Designing a minibinder for a Pif1-like 2B domain

The surface this binder covers combines a largely hydrophobic patch of strands and loops, a polar loop rich in glutamine and asparagine, and a short helix bearing a lysine. It belongs to our target, a eukaryotic DNA helicase Pif1-like 2B domain-containing protein. Every structure and outcome here comes from computation, with no binding measured at the bench.

The target sequence: MPGNETVYKAVDMIMSEDPQDQLTFPEEFLNSLTPTGLPPYELKLKIGCIIMLLRNLAPSKGLCNGTRLIITKLQQNIIQAKSIDGTKTFLIPRIPLIPSQTNMPFKFKRLQFPIRFAFSMTINKSQGQTF

The starting minibinder, 79 residues long: MTKREFKRELNRLMKREPKRIPDDVIEFILFFFFDDGDEKVYDDVDVLIDFLKFNGIGPEVASFHLDLARELAEEEEEQ

This is the structural model for those sequences.
Amino acid sequence: MPGNETVYKAVDMIMSEDPQDQLTFPEEFLNSLTPTGLPPYELKLKIGCIIMLLRNLAPSKGLCNGTRLIITKLQQNIIQAKSIDGTKTFLIPRIPLIPSQTNMPFKFKRLQFPIRFAFSMTINKSQGQTF
Amino acid sequence: MTKREFKRELNRLMKREPKRIPDDVIEFILFFFFDDGDEKVYDDVDVLIDFLKFNGIGPEVASFHLDLARELAEEEEEQ
């Protein structure tokens, strides 16, 4: 378990044609943003983690926003995950993600896996130790 | 066309590609058209197009995959 963490960095791109915006809001600044509904710039995953989808990828097949899955394989360009009941396997790619809500005078695009951690009962047990 | 036949044809066409395509990219292409039960999971072709583009796959290779996907979908509908 300790040596199996994989870090997936996103690619962030400003969506402005104004060159001044690119100087004012460099990629490093975009990387630091944590907009609601987007995955983080650095997505740290392990096999066996429970994750939650952040987008509708294939709703007719059960891949909806909010669907929980279990990671079974971490590859360079895809994540393999199974349904909670273990009966179905899915391959999840990075997709372009645009924040739906922004206070900024610009928009940006984050290319990342549309997932986040879904905390398990084990995490709640650890939080109970902190009172 | 079967998943094995598709894989054979894809490998033949990849010899034209000047750089090697990663194995997991190939795995996703196969998954996009075939899952464990030969039913497609992703209905939206834009998922495949975006995936290929972000992995640096050239437009000729991408167009081939789209044309082949359309042909396979039409065969399934006829059967």
């Amino acid at each position: 378990m300790p040596g199996n963490e994989t870090v997936y960095k996103a690619v962030d791109m400003i969506m402005s044609e104004d060159p001044q915006d690119q100087l004012t809001f460099p990629e490093e600044f975009l990387n630091s943003l944590t907009p609601t509904g987007l995955p983080p710039y650095e997505l740290k995953l392990k096999i066996g983690c429970i994750i939650m989808l952040l987008r509708n990828l294939a709703p007719s097949k059960g891949l909806c926003n909010g669907t929980r899955l279990i990671i079974t394989k971490l590859q360079q360009n895809i994540i393999q995950a199974k349904s909670i009941d273990g009966t179905k396997t899915f391959l999840i790619p990075r997709i372009p993600l645009i924040p739906s809500q922004t206070n900024m005078p610009f928009k940006f695009k984050r290319l990342q896996f549309p997932i986040r951690f879904a905390f398990s009962m084990t995490i709640n047990k650890s939080q109970g130790q902190t009172f | 066309m079967t998943k094995r036949e598709f894989k054979r044809e894809l490998n033949r066409l990849m010899k034209r590609e000047p750089k090697r395509i990663p194995d997991d990219v190939i795995e996703f292409i196969l998954f996009f058209f075939f899952d464990d039960g030969d039913e497609k999971v992703y209905d939206d072709v834009d998922v495949l197009i975006d995936f290929l583009k972000f992995n640096g796959i050239g437009p000729e290779v991408a167009s081939f995959h789209l044309d082949l996907a359309r042909e396979l979908a039409e065969e399934e509908e006829e059967q």

Target residues are always called such, and all others belong to the binder. On the binder's second helix, D24 hydrogen bonds to target Q76 and N77, F28 rests against target I78, L91 and P93, and F31 lies on target F90 and L91. The third helix brings F51 and F54 to the surface, and a loop between the two helices passes target S60 and K61. This design is the running best as we begin.

What happens with P to W at position 22, D to W at position 43 and F to K at position 54? Predicted binding is far weaker. P22 and D43 only graze the target, whereas F54 covers target P96 and L111. Lysine may suit that hydrophobic spot poorly, but the variant cannot be placed reliably, and either tryptophan could share the blame.

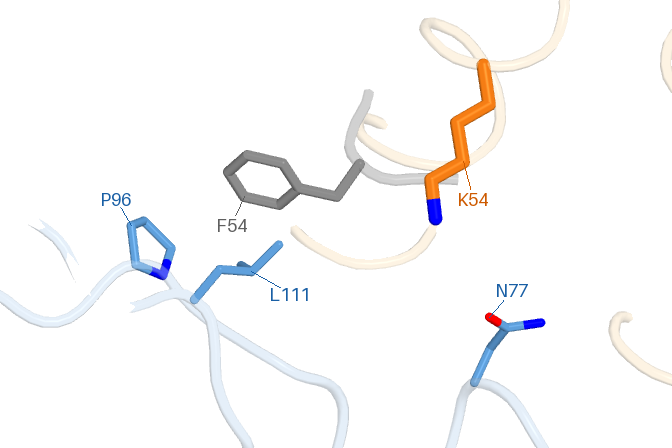
F to K at position 54, overlaid on the earlier pose, with the old side chain gray, the new one orange and target N77, P96 and L111 blue. Throughout, dashed lines are the polar contacts of just the one model drawn; the description keeps to bonds found in a majority of the models.

How about K to D at position 40? This weakens predicted binding. K40, in the connecting loop, brushes target K61, so an acid might seem the better partner. Yet the variant has no dependable modelled position, and the contacts do not explain the loss.

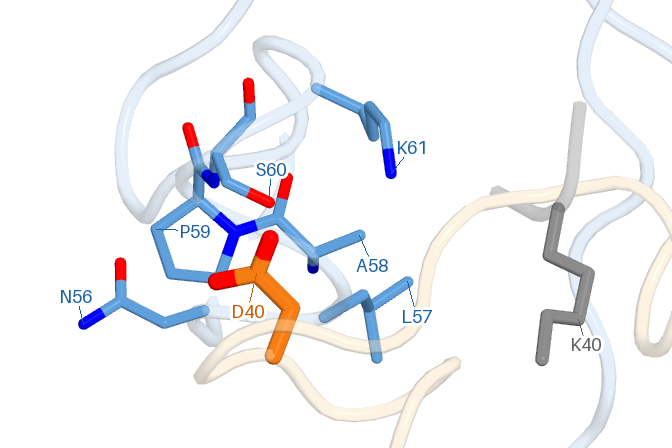
K to D at position 40, overlaid on the earlier pose near target N56 through K61.

What follows from Y to R at position 42 with F to L at position 51? Much weaker predicted binding. Y42 lies against target L57 and L63 and hydrogen bonds to the backbone of target L91, while F51 meets target N77, I78 and P93. Removing both rings plausibly costs packing, though the variant's arrangement is too uncertain to show it.

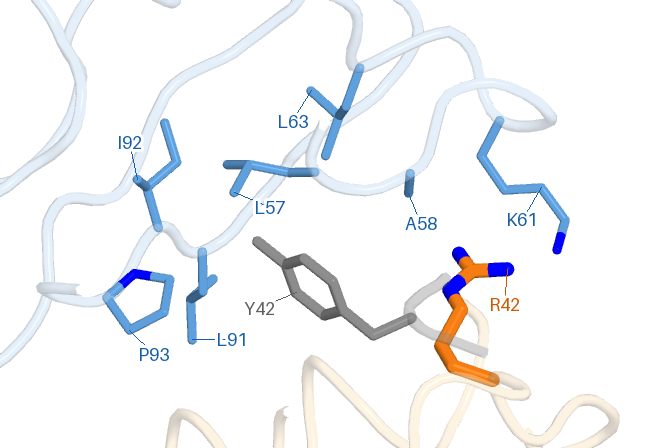
Y to R at position 42, overlaid on the earlier pose, with target residues including L57, L63 and L91.

What does E to W at position 27 do? It makes predicted binding far weaker. E27, on the second helix, hydrogen bonds to target Q75 and leans on target L91. No convincing complex emerges with tryptophan, whose large, rigid ring may not fit where a flexible glutamate does.

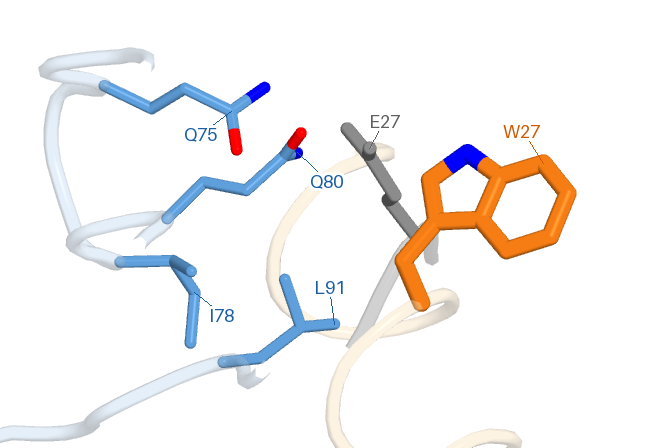
E to W at position 27, with target Q75, I78, Q80 and L91.

Suppose we combine V to T at position 25, D to K at position 43 and F to Y at position 54? Predicted binding weakens sharply, leaving no reliable placement. The mutations add polarity against target N77, reverse a charge near target S60 and put a hydroxyl on the ring covering target P96 and L111. Each seems modest, and we cannot separate their effects.

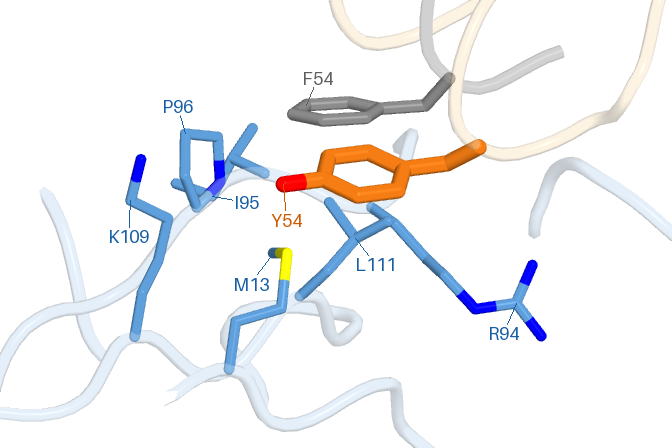
F to Y at position 54, overlaid on the earlier pose, with target residues including R94, I95, P96 and L111.

And E to L at position 27, D to F at position 43 and F to N at position 51? Again predicted binding is much weaker, and the placement is uncertain. Leucine cannot keep E27's hydrogen bond to target Q75, and phenylalanine adds bulk near target S60. Small, polar asparagine is probably also a poor substitute for F51 against target I78 and P93.

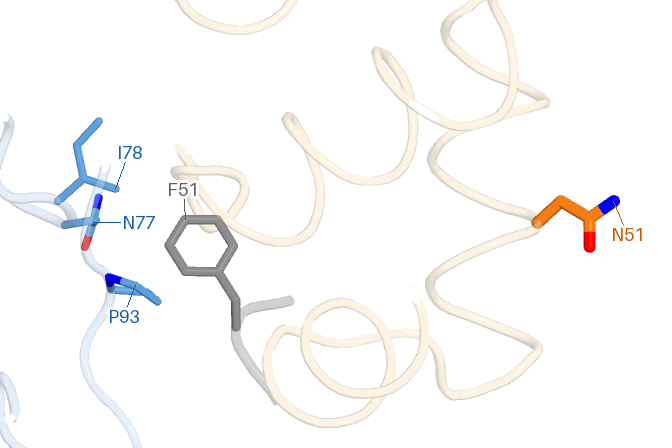
F to N at position 51, overlaid on the earlier pose beside target N77, I78 and P93.

What do you expect from F to Y at position 28, V to T at position 41 and F to V at position 54? Predicted binding is stronger, and all three mutations enter the running best. Y28 keeps the old ring's contacts with target I78, L91 and P93, while T41 skims target S60. V54 retains target P96 and L111 and adds target R94 and I95, perhaps because a smaller side chain lets the helix settle closer. Elsewhere, Y42 gives up its packing and hydrogen bond, V47 reaches target L57, and F31's backbone bonds to target K61. No single mutation can claim the gain.

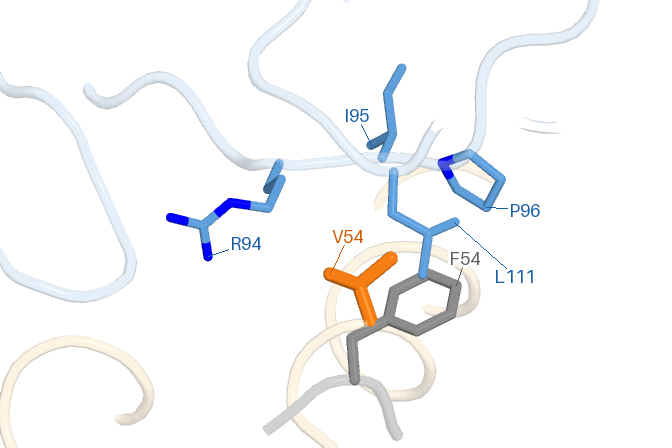
F to V at position 54, with target R94, I95, P96 and L111.

How does F to D at position 31 fare? Predicted binding becomes far weaker. F31 sits against target K61, F90 and L91, and the variant has no trustworthy placement. Aspartate could in principle keep the backbone hydrogen bond, so the likelier cost is replacing a broad hydrophobic face with a short, charged group.

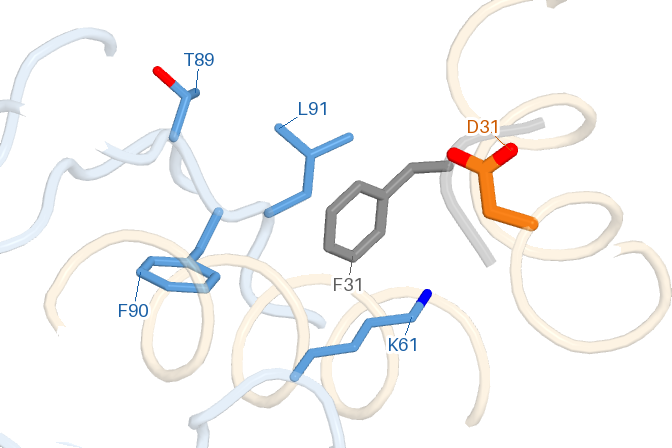
F to D at position 31, overlaid on the earlier pose with target K61, T89, F90 and L91.

What about E to D at position 27 with V to I at position 54? The pair gives weaker predicted binding. E27 lies against target I78 and L91, but the shorter aspartate only grazes target Q75 and L91. Isoleucine loses valine's contact with target P96, and D50 leaves target I95. Side chain length seems to matter at one or both sites.

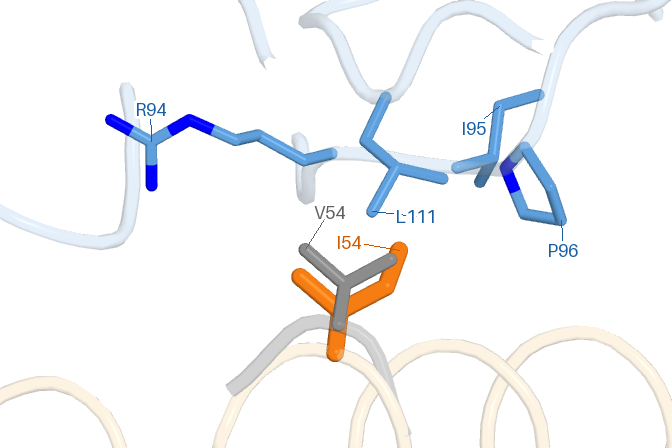
V to I at position 54, with target R94, I95, P96 and L111.

What comes of H to I at position 65? Predicted binding is far stronger, and this variant becomes the running best. Neither residue, on the fourth helix, keeps any contact with the target. Elsewhere, D44 gains a salt bridge and E39 a backbone hydrogen bond to target K61, while F31 loses its bond to that lysine and E27 loses its packing. Isoleucine might improve the binder's own fold, but the contacts do not explain so large a gain.

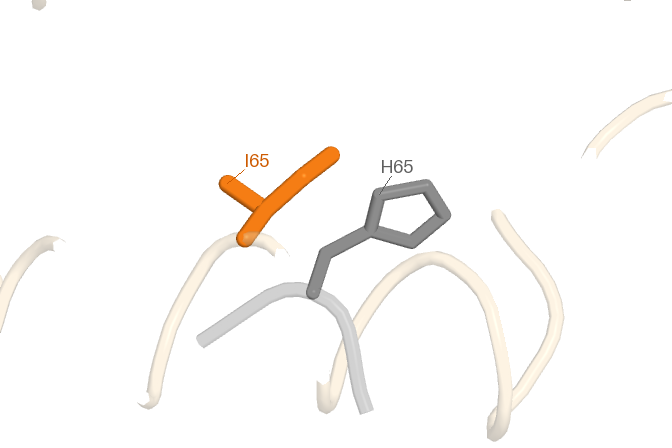
H to I at position 65, with no target residue near enough to draw.

Where do E to V at position 27 and F to W at position 31 take us? Predicted binding is about the same, so neither is kept. Valine gives up E27's hydrogen bonds to target Q75 and Q80. Tryptophan spreads across target K61, F90 and L91, where F31 in the running best meets only the leucine, and target K61 trades its bonds with E39 and D44 for others. Gains and losses may cancel.

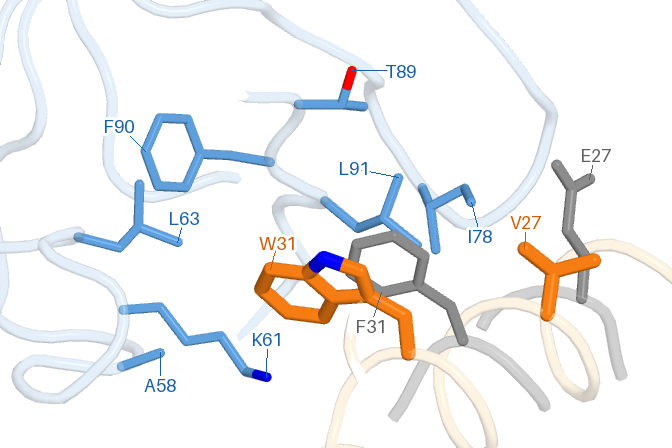
F to W at position 31 and E to V at position 27, with target residues including K61, I78, F90 and L91.

What would you guess for Y to E at position 28, D to P at position 36 and V to E at position 54? The result is much weaker predicted binding, without a credible bound arrangement. Acids replace both the ring on target I78, L91 and P93 and the valine on target R94 and P96. Proline also removes D36's salt bridge to target K61 and restricts the loop. Any of these could contribute.

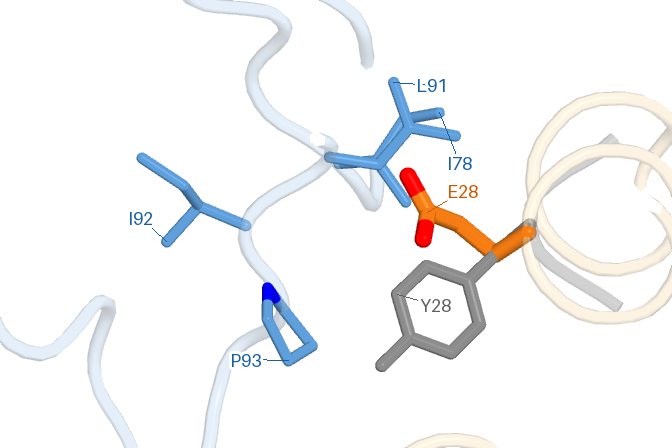
Y to E at position 28, overlaid on the earlier pose with target I78, L91, I92 and P93.

How does the design respond to P to Y at position 22? Its predicted binding weakens. The loop proline scarcely reaches target N77, whereas tyrosine rests on target Q76, but D50 loses target I95. Proline may help shape the entry to the second helix, a role worth more than the new contact.

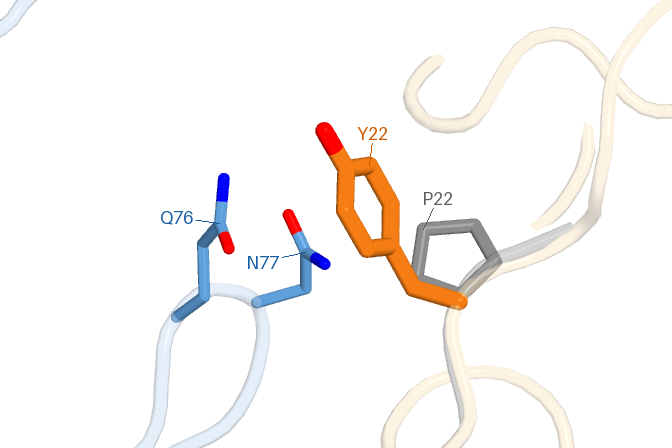
P to Y at position 22, beside target Q76 and N77.

What happens with D to E at position 36 and F to E at position 64? Predicted binding strengthens, and both mutations join the running best. The longer acid at position 36 exchanges a salt bridge with target K61 for packing on target T89 and a hydrogen bond to its backbone. F31 regains its bond to target K61 and nestles against that residue and target L63, while K40's positive charge no longer crowds the target lysine. Position 64 makes no lasting target contact before or after, yet could contribute indirectly.

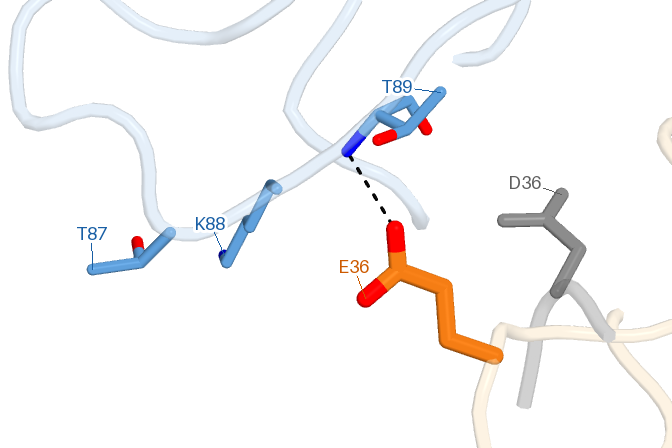
D to E at position 36, with the old binder overlaid on the new pose near target T87, K88 and T89.

And E to D at position 60? Predicted binding is essentially unchanged, and the running best stands. This fourth-helix position keeps its charge and engages the target with neither residue, which fits the result.

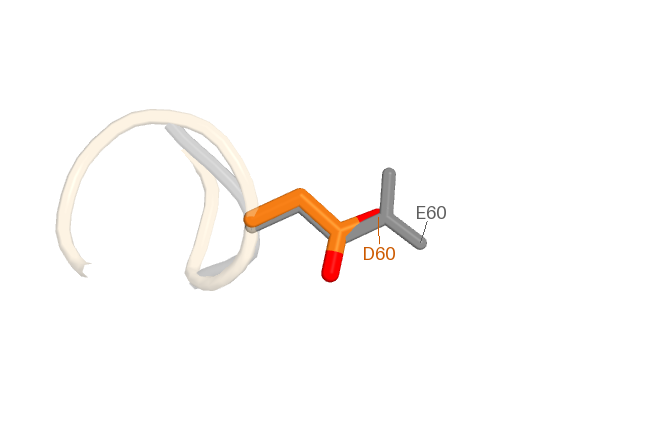
E to D at position 60, with no target residue close enough to show.

What of F to M at position 32, F to A at position 33 and Y to K at position 42? Predicted binding stays about level, and the mutations are not carried forward. F32 only brushes target L57 and K61, while methionine settles on target A58. Neither A33 nor K42 holds a target contact. The loop rearranges in what looks like an even trade: D38 gains target S60 and D43 gains target N56, as E36 and T41 lose hydrogen bonds.

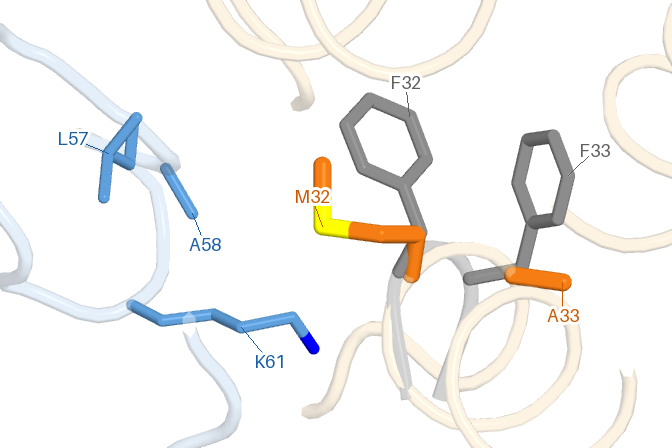
F to M at position 32 and F to A at position 33, with target L57, A58 and K61.

Then what does Y to K at position 42 do alone? Predicted binding is far weaker. Y42 now merely skims target S60, and lysine makes no stable contact, but F31 loses its hold on target K61 and L63. The tyrosine may support the local structure that positions F31. One or both of the accompanying mutations in the previous variant apparently compensate for its loss.

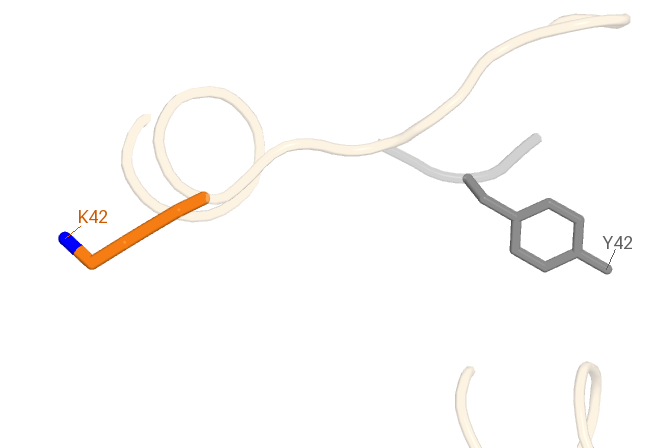
Y to K at position 42, with the old binder overlaid on the new pose and no target residue near enough to draw.

What is the effect of E to R at position 39? Predicted binding holds roughly steady, so the running best keeps its glutamate. This loop position no longer engages the target, and arginine finds no lasting partner there either, which may be why a reversed charge is tolerated.

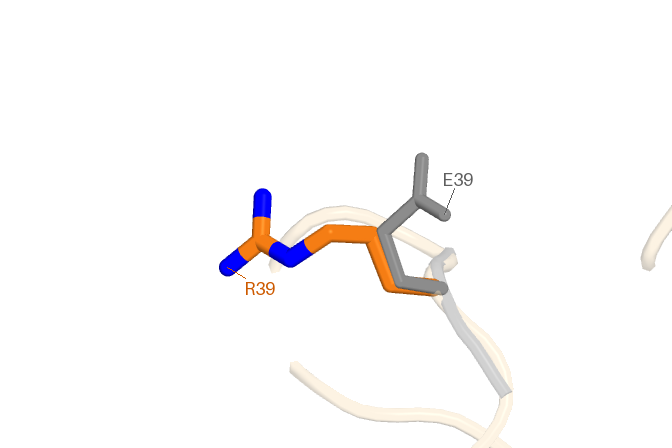
E to R at position 39, with no target residue close enough to show.

And F to M at position 32 alone? Here predicted binding is weaker. Both side chains, on the second helix, lightly touch target L57 and K61, but V54 loses target P96, hinting at a shift in how the binder sits. M32 and K42 each weaken predicted binding yet are tolerated together when A33 is present, so their effects seem to depend on context.

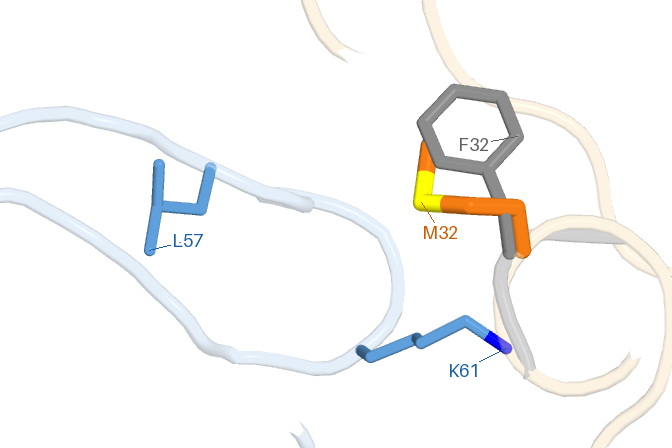
F to M at position 32, beside target L57 and K61.

The best design overall carries F to Y at position 28, D to E at position 36, V to T at position 41, F to V at position 54, F to E at position 64 and H to I at position 65. Its predicted binding is far stronger than the starting design's, and its interface is modelled with confidence.

Its sequence: MTKREFKRELNRLMKREPKRIPDDVIEYILFFFFDEGDEKTYDDVDVLIDFLKVNGIGPEVASEILDLARELAEEEEEQ

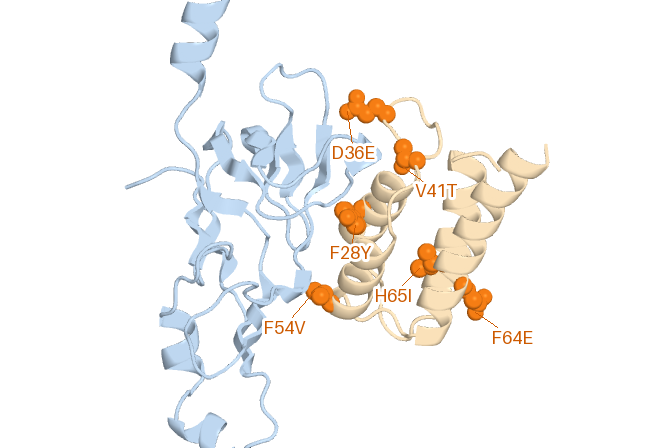
The whole final complex, with the target pale blue, the binder pale orange and the side chains that differ from the start as orange spheres.

So what does this target want from a binder? The predictions favor aromatic rings at positions 28, 31 and 51, covering the hydrophobic patch of target I78, F90, L91 and P93, and a compact hydrophobic residue such as valine at position 54, against target P96 and L111. Around that center they favor hydrogen bonding side chains: D24 for target Q76 and N77, E36 for target T89, and D43 and T41 for target S60 and K61. They also favor isoleucine at position 65 and keeping P22, E27, F32 and Y42, although these make little direct contact in the final complex.

The predictions argue against tryptophan at position 27, aspartate at position 40, and charged or small polar residues at positions 28, 31, 51 and 54. That last warning is firmest at position 31, where a single mutation isolates the effect.